# Side-chain swaps in a minibinder against a Mollicutes deoxynucleoside kinase domain-containing protein

Target sequence: MRLALFGTVGAGKSSLSEAISKSTGYEIFPEPVDNNPYFDDYYNDMKAFVFKMQVWMLTARSKQLTSAESLRNVIFDRSIIEDPIFVKVSRRLGLMNGTDYNTYNDFFEEVVLKSLGQRANFDLVVYLRVNTNKAIERIHERGRVQELGTDNTYWELLNEEYEAFYEKHKKQFNFLVIDANSDDLELKLKLILDKMNSMKKG

Starting binder, 77 residues: DEAKEAFIRIYRKLIESIPEAADDDDDDDDDDGRARRAAKRMQVLYALAEFFDLLDFSEEEKEELRREAAEAYAALN

Structure prediction before any mutation:
């Protein structure tokens, strides 16, 4: 089956994806941030680079989803459905004007999702729900240098928009909500494996 | 097919907005402000062009859309 890990920065997606992969043999498709040519430019001048950075991320994730089309048993560390959440936060912070915001959303819905079709679907979306303060703690402990320099208001809005997305779309996607405030990785893994096993019987 | 048609619509709508960027209330009304807004619109078009290869565009179609954008930008002078 095709799993996606969904959750704000600092929710613990990477460690959990590794644990699932070790237990199940599922192949991980990591977030393509390390190859993003605009990543440093974006954090040095967000207003100038946010549109380029976000379109690059959509293209990279679209390539991942296309390359994974014939594969079974895969985990995506962050899903393409999350990308508009970052853009909405950017709009709320005044980093993206209204024309660019509307263009991005039209592009996402009418071009990206339609071009991907079923490739943008996941059998299970694991939402790592976390309190903002806990997410910020983890960012400060394990975050990228660029993330450490980001204002806490950004992380507050991001987590707020993740929860709003879940509430708006929870009937549209097959969500499993996991309490990510705990550091008990084995408990989170067990809950996910139990859900996956119940879907195989269905 | 629908995605390709939508992309062309979005891309051309942005091209048509290059002359109108001078009327954007977010910037000064001088010639430098006009040039900066038009250049930002071209940067948006360049970013969207990264997606061409995922939409089954022929090289001729890509060249046509790129040429339309370049001509609209050049016409500001």
């Amino acid at each position: 089956m095709r799993l996606a890990l969904f959750g704000t920065v600092g929710a613990g997606k990477s460690s959990l994806s590794e644990a699932i992969s070790k237990s199940t043999g599922y192949e991980i498709f990591p977030e393509p941030v390390d190859n993003n040519p605009y990543f440093d430019d974006y954090y040095n001048d967000m207003k100038a680079f946010v549109f380029k950075m976000q379109v690059w991320m959509l293209t990279a994730r679209s390539k991942q989803l296309t390359s994974a089309e014939s594969l079974r048993n895969v985990i995506f560390d962050r899903s393409i459905i999350e990308d508009p959440i970052f853009v909405k936060v950017s709009r709320r912070l005044g980093l993206m004007n209204g024309t660019d915001y509307n263009t991005y959303n039209d592009f996402f819905e009418e071009v990206v999702l339609k071009s991907l079709g079923q490739r943008a679907n996941f059998d299970l979306v694991v939402y790592l729900r976390v309190n903002t303060n806990k997410a910020i703690e983890r960012i400060h402990e394990r975050g990228r240098v660029q993330e450490l320099g980001t204002d806490n208001t950004y992380w507050e809005l991001l987590n707020e928009e993740y929860e709003a997305f879940y509430e708006k779309h929870k009937k549209q996607f097959n969500f499993l909500v996991i309490d990510a405030n705990s550091d008990d990785l084995e408990l989170k893994l067990k809950l996910i494996l139990d859900k996956m096993n119940s879907m195989k019987k269905g | 097919d629908e995605a390709k048609e939508a992309f062309i619509r979005i891309y051309r709508k942005l091209i048509e907005s290059i002359p109108e960027a001078a009327d954007d209330d977010d910037d000064d009304d001088d010639d430098d402000g006009r040039a900066r807004r038009a250049a930002k619109r071209m940067q948006v078009l360049y970013a969207l062009a990264e997606f061409f290869d995922l939409l089954d565009f022929s090289e001729e179609e890509k060249e046509e859309l790129r040429r339309e954008a370049a001509e609209a930008y050049a016409a500001l002078n």

The site was largely helical, with the target's nonpolar Phe51, Val55, Phe107 and Val111 lying among charged residues such as Lys52, Lys63, Asp100 and Asp106. The binder met it with helix 1, helix 2 and the following loop. Every structure and binding outcome here was computed, not measured. Each variant carried swaps in the baseline, meaning the best binder so far.

## 1. Ala6→Phe

Binder Ala6, in helix 1, lay against target Glu110. The variant was predicted to lose much of its affinity. No reliable pose emerged, perhaps because the position had too little room for a ring.

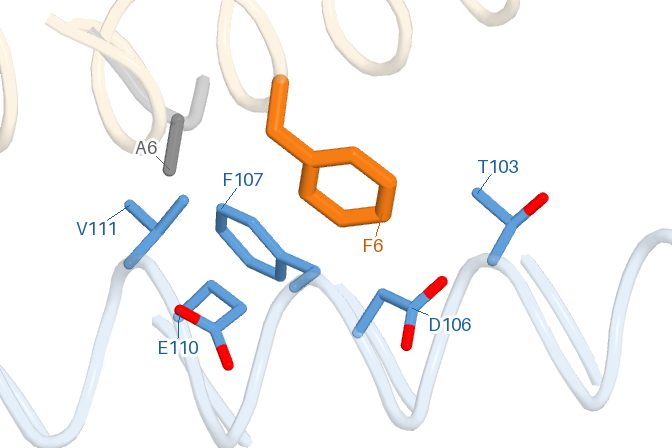
Ala6→Phe near target Glu110 and Val111, with the old side chain gray, the new one orange and target residues blue. These views use one predicted model apiece and draw its polar contacts as dashes; the text follows the consensus of the predictions, so the two can differ.

## 2. Phe7→Val + Gln43→Ile + Val44→Thr + Glu50→Gln

Binder Phe7, in helix 1, touched target Phe107 and Val111. In helix 2, Val44 met target Phe51, while Gln43 and Glu50 grazed target Lys52 and Thr59, respectively. The variant was dropped, with far worse predicted binding.

Val7 kept only target Val111, Thr44 added a hydrogen bond to target Asp100, and Gln50 reached target Trp56. Lost aromatic packing may have outweighed these gains, though no swap was isolated.

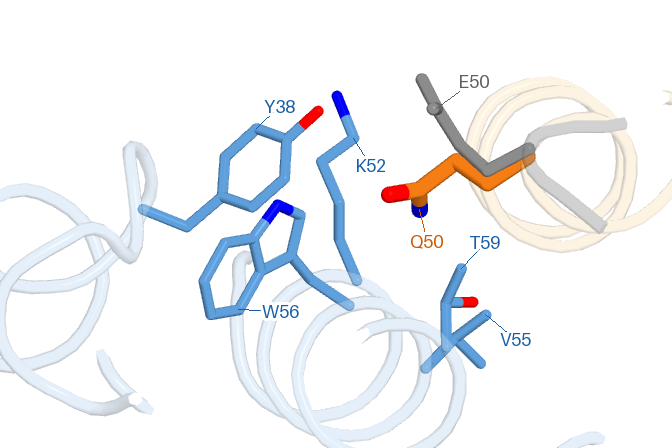
Glu50→Gln near target Lys52, Trp56 and Thr59.

## 3. Ala3→Arg + Arg41→Tyr + Ala47→Trp + Leu48→Phe

Binder Ala3, in helix 1, touched target Val111, Lys114 and Ser115. In helix 2, Arg41 brushed target Thr99, Ala47 met target Phe51, Lys52 and Val55, and Leu48 met target Phe51 and Phe107. Against the baseline, modelled binding was far weaker. The binder could not be placed with confidence, possibly because so much added bulk held the helices off the surface.

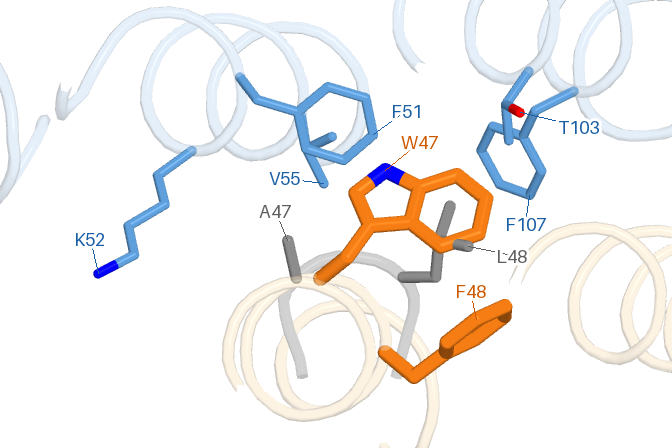
Ala47→Trp + Leu48→Phe near target Phe51, Val55 and Phe107.

## 4. Ile10→Val

Binder Ile10, in helix 1, rested on target Asp106. For this binder, the swap was predicted to hinder binding.

The pose shifted, putting Val10 against target Phe51, Val55 and Phe107. Binder Glu2 lost its salt bridge to target Lys114 and approached the like charge of target Glu110. Isoleucine's extra carbon may have helped hold helix 1 in register.

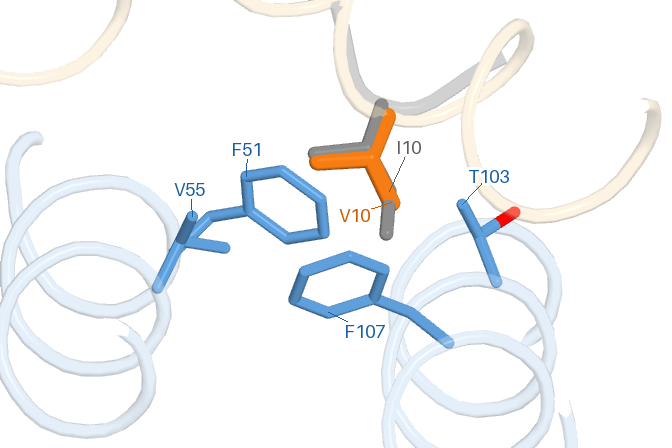
Ile10→Val near target Phe51, Val55 and Phe107, with the old binder laid onto the new pose.

## 5. Phe7→Leu + Ala47→Ser + Glu50→Ile + Leu55→Phe

Binder Phe7 and the loop residue Leu55 shared target Val111, Ala47 sat against target Phe51, Lys52 and Val55, and Glu50 skimmed target Thr59. Binding-wise, the variant was severely impaired in the prediction. With no dependable pose, contacts could not explain the loss.

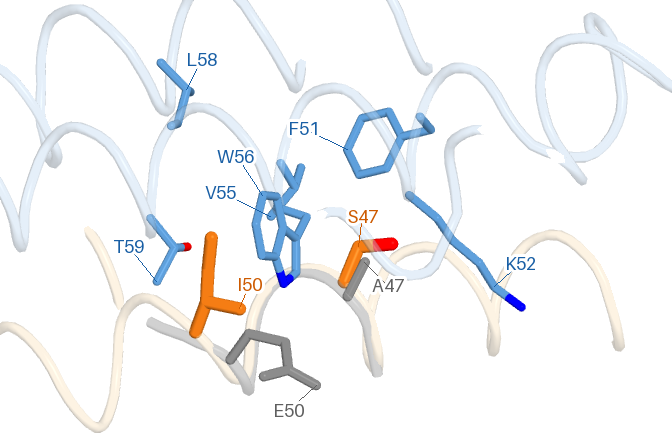
Ala47→Ser + Glu50→Ile near target Val55, Trp56 and Thr59, with the variant laid onto the baseline pose.

## 6. Ala3→Leu + Ala6→Lys + Leu14→Phe + Glu50→Asn

Along binder helix 1, Ala3 met target Val111, Lys114 and Ser115, Ala6 met target Glu110, and Leu14 met target Thr103. Binder Glu50 just reached target Thr59. The variant was expected to lose affinity heavily. Its placement was uncertain; enlarging three residues on one helix face may have crowded the interface.

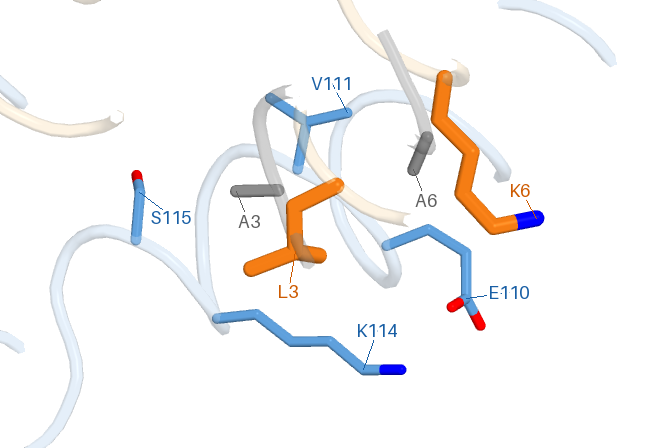
Ala3→Leu + Ala6→Lys near target Glu110, Val111 and Lys114.

## 7. Ile10→Val + Leu14→Ile + Gln43→Asn + Leu55→Tyr

Binder Ile10, Leu14 and Leu55 touched target Asp106, Thr103 and Val111, respectively, and Gln43 grazed target Lys52. This variant was dropped, as computed binding was much worse. No trustworthy pose was found. Val10 had hurt on its own and probably contributed.

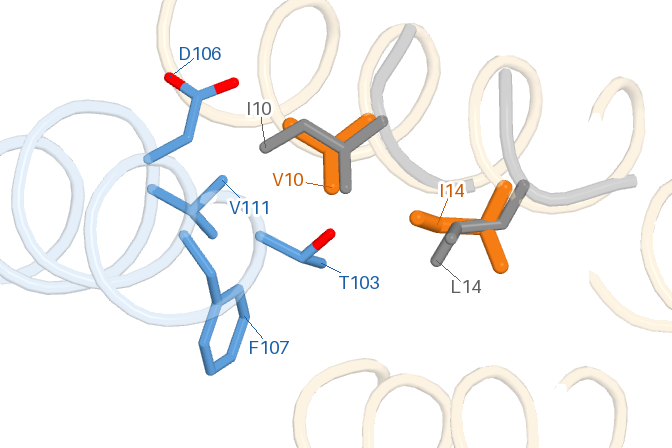
Ile10→Val + Leu14→Ile near target Thr103, Asp106 and Phe107, with the variant laid onto the baseline pose.

## 8. Ile10→Asn

Binder Ile10 offered a branched, nonpolar side chain to target Asp106. Compared with the baseline, the variant was predicted to bind far more weakly. It gave no reliable pose. Together with the valine result, this suggested that the position needed both isoleucine's size and its hydrophobicity.

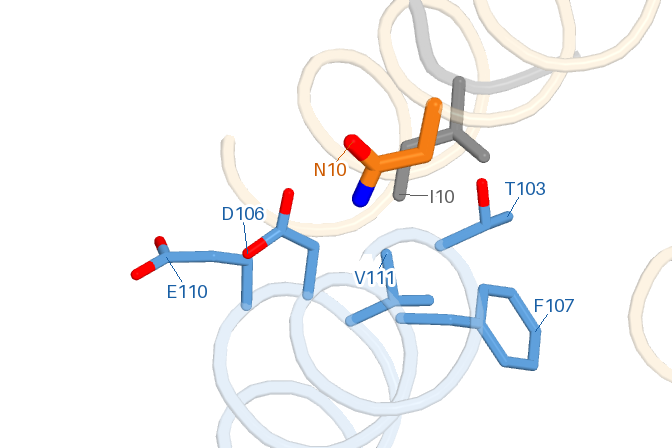
Ile10→Asn near target Asp106 and Phe107.

## 9. Ala3→Pro

Binder Ala3, at the start of helix 1, contacted target Val111, Lys114 and Ser115. The swap helped predicted binding, and Pro3 entered the baseline.

Pro3 kept target Lys114 and Ser115, while binder Glu2 lost its salt bridge to that lysine, so the contacts did not explain the gain. Proline often suits a helix's first turn and may have steadied this one.

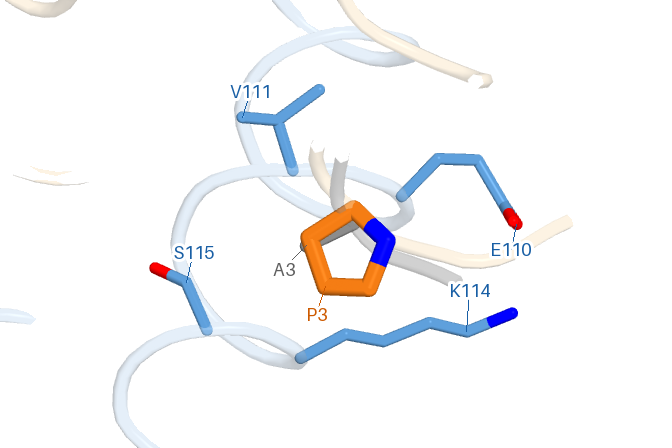
Ala3→Pro near target Val111, Lys114 and Ser115.

## 10. Leu14→Phe

Binder Leu14 leaned on target Thr103. In modelled binding, the variant was impaired. Phe14 kept that contact and added target Phe51, but binder Lys40 lost its salt bridge to target Asp100. The ring may have disturbed the neighbouring fit despite touching more of the target.

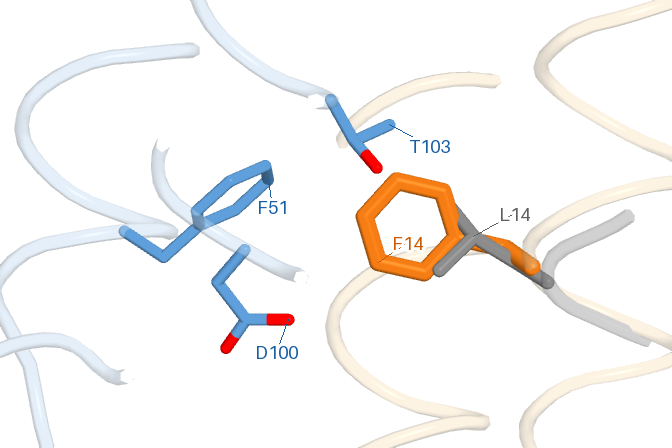
Leu14→Phe near target Phe51, Asp100 and Thr103.

## 11. Lys40→Asn

Binder Lys40, in helix 2, formed a salt bridge with target Asp100. The variant was predicted to keep roughly the same affinity, and the baseline stood.

Asn40 made no lasting contact. Elsewhere, binder Gln43 hydrogen-bonded to target Lys52, and binder Glu50 met target Thr59 and paired with target Lys63. Either the original bridge mattered little or these contacts compensated.

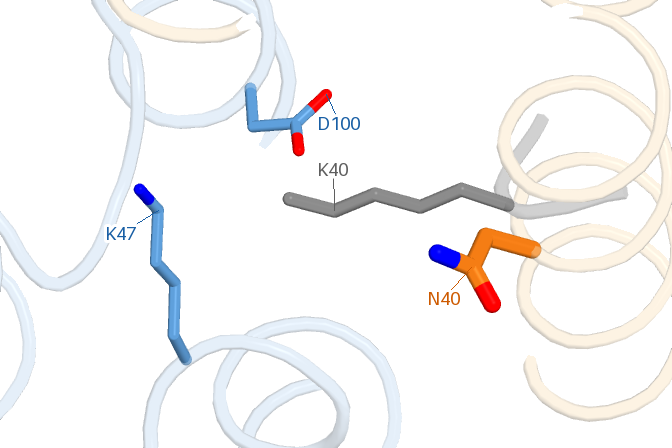
Lys40→Asn near target Lys47 and Asp100.

## 12. Phe7→Leu + Arg9→Lys + Ile10→Val + Leu48→Phe

Binder Phe7, Ile10 and Leu48 now converged on target Phe107, while Arg9, in helix 1, formed a salt bridge with target Asp106. The variant was dropped for worse predicted binding.

Leu7 lost target Phe107, Lys9 lost the bridge, and Phe48 kept leucine's partners. The pose shifted much as with Ile10→Val alone, making that swap a plausible contributor.

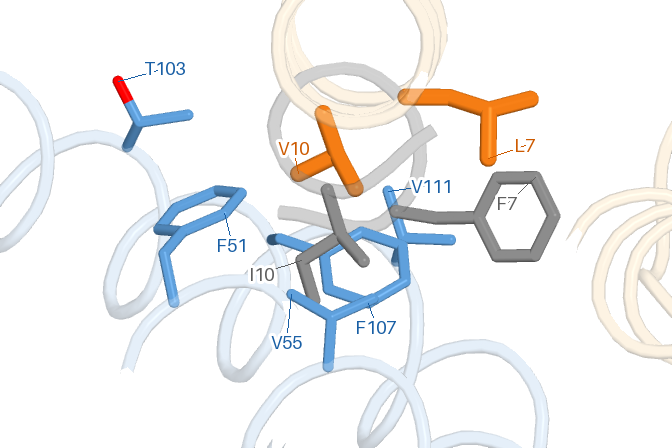
Phe7→Leu + Ile10→Val near target Val55, Phe107 and Val111, with the old binder laid onto the new pose.

## 13. Phe51→Trp

The binder's own Phe51, in helix 2, nestled among target Thr59, Ser62, Phe107, Val111 and Val112. Variant and baseline were predicted to bind about equally, so phenylalanine stayed. Trp51 kept all those partners and added a hydrogen bond to target Thr59. The pocket apparently accepted a larger aromatic without rewarding it.

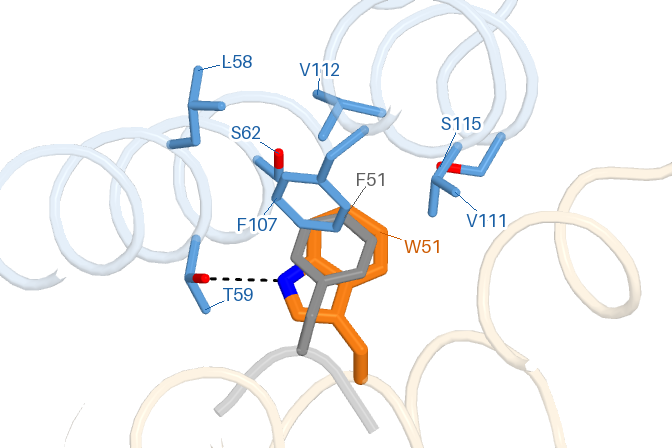
Binder Phe51→Trp near target Thr59, Ser62, Phe107 and Val112.

## 14. Arg41→Tyr + Gln43→Glu + Ala47→Ile + Leu54→Phe

In binder helix 2, Arg41 paired with target Asp100, Gln43 brushed target Lys52, and Ala47 met target Lys52 and Val55. Leu54, in the loop, touched target Lys63. Together the swaps helped computed binding, and all four joined the baseline.

Tyr41 lay on target Phe51 and hydrogen-bonded to target Asp100, while Glu43 formed a salt bridge with target Lys52. Ile47 extended to target Tyr38 and Trp56, and Phe54 settled against target Thr66, Ser115 and Arg119. Broader packing and a matched charge probably helped, but no single swap could be credited.

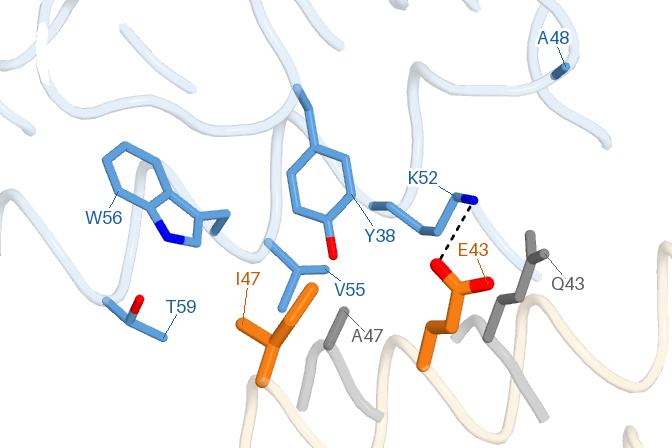
Gln43→Glu + Ala47→Ile near target Tyr38, Lys52, Val55 and Trp56.

## 15. Glu50→Gln

Binder Glu50 now rested on target Thr59 and formed a salt bridge with target Lys63. Predicted binding was essentially unchanged, and glutamate stayed. Gln50 hydrogen-bonded to the same lysine, suggesting that a neutral polar partner sufficed.

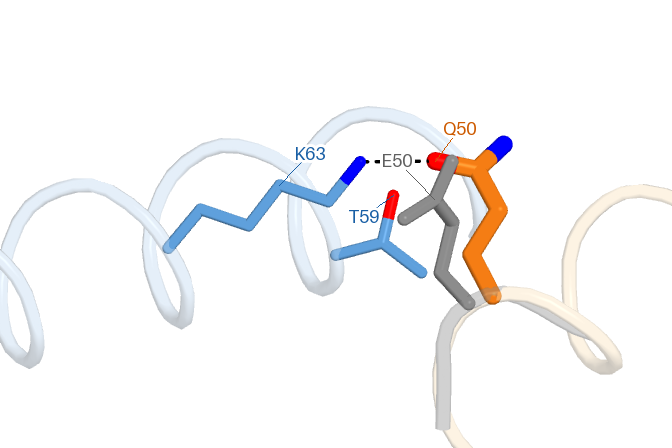
Glu50→Gln near target Thr59 and Lys63.

## 16. Pro3→Asn + Ala6→Asn + Phe7→Ile + Phe54→His

Binder Pro3 touched target Lys114, Ala6 touched target Glu110, and Phe7 met target Phe107 and Val111. Binder Phe54 lay against target Thr66, Ser115 and Arg119. The variant was predicted to suffer a large loss of affinity. No credible pose remained, perhaps because nonpolar packing was weakened in both helix 1 and the loop.

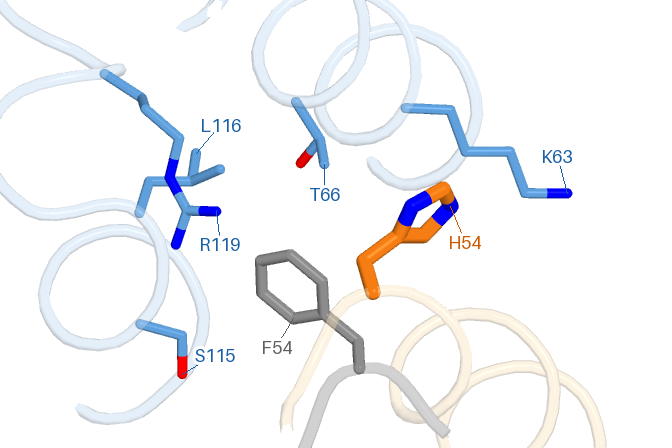
Phe54→His near target Thr66, Ser115 and Arg119.

## What the predictions favored

Variant 14 was the best design, with better predicted binding than the start. It carried Ala3→Pro + Arg41→Tyr + Gln43→Glu + Ala47→Ile + Leu54→Phe.

Final sequence: DEPKEAFIRIYRKLIESIPEAADDDDDDDDDDGRARRAAKYMEVLYILAEFFDFLDFSEEEKEELRREAAEAYAALN

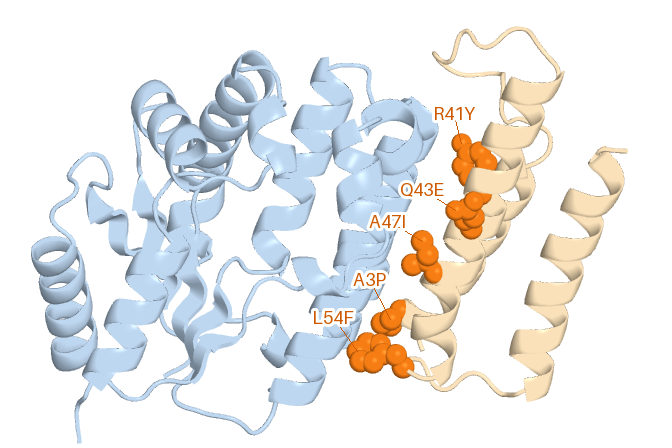
The final complex, target pale blue and binder pale orange, with side chains that differ from the start as orange spheres.

The predictions favored a nonpolar core of binder Phe7, Ile10, Leu48 and Phe51 around target Phe107, with tryptophan also accepted at binder position 51. Helix 1 did best with proline at 3, a small residue at 6 and leucine at 14. Helix 2 and the loop benefited from a set tested together: tyrosine at 41, an acid at 43 facing target Lys52, a branched hydrophobe at 47 and an aromatic at 54. The charges at binder positions 40 and 50 could each give way to an amide.

The predictions disfavored phenylalanine at binder positions 6 and 14, and a shorter or polar residue at 10. Every variant that replaced binder Phe7 also fared worse, though always alongside other swaps, so keeping that ring was the safer choice.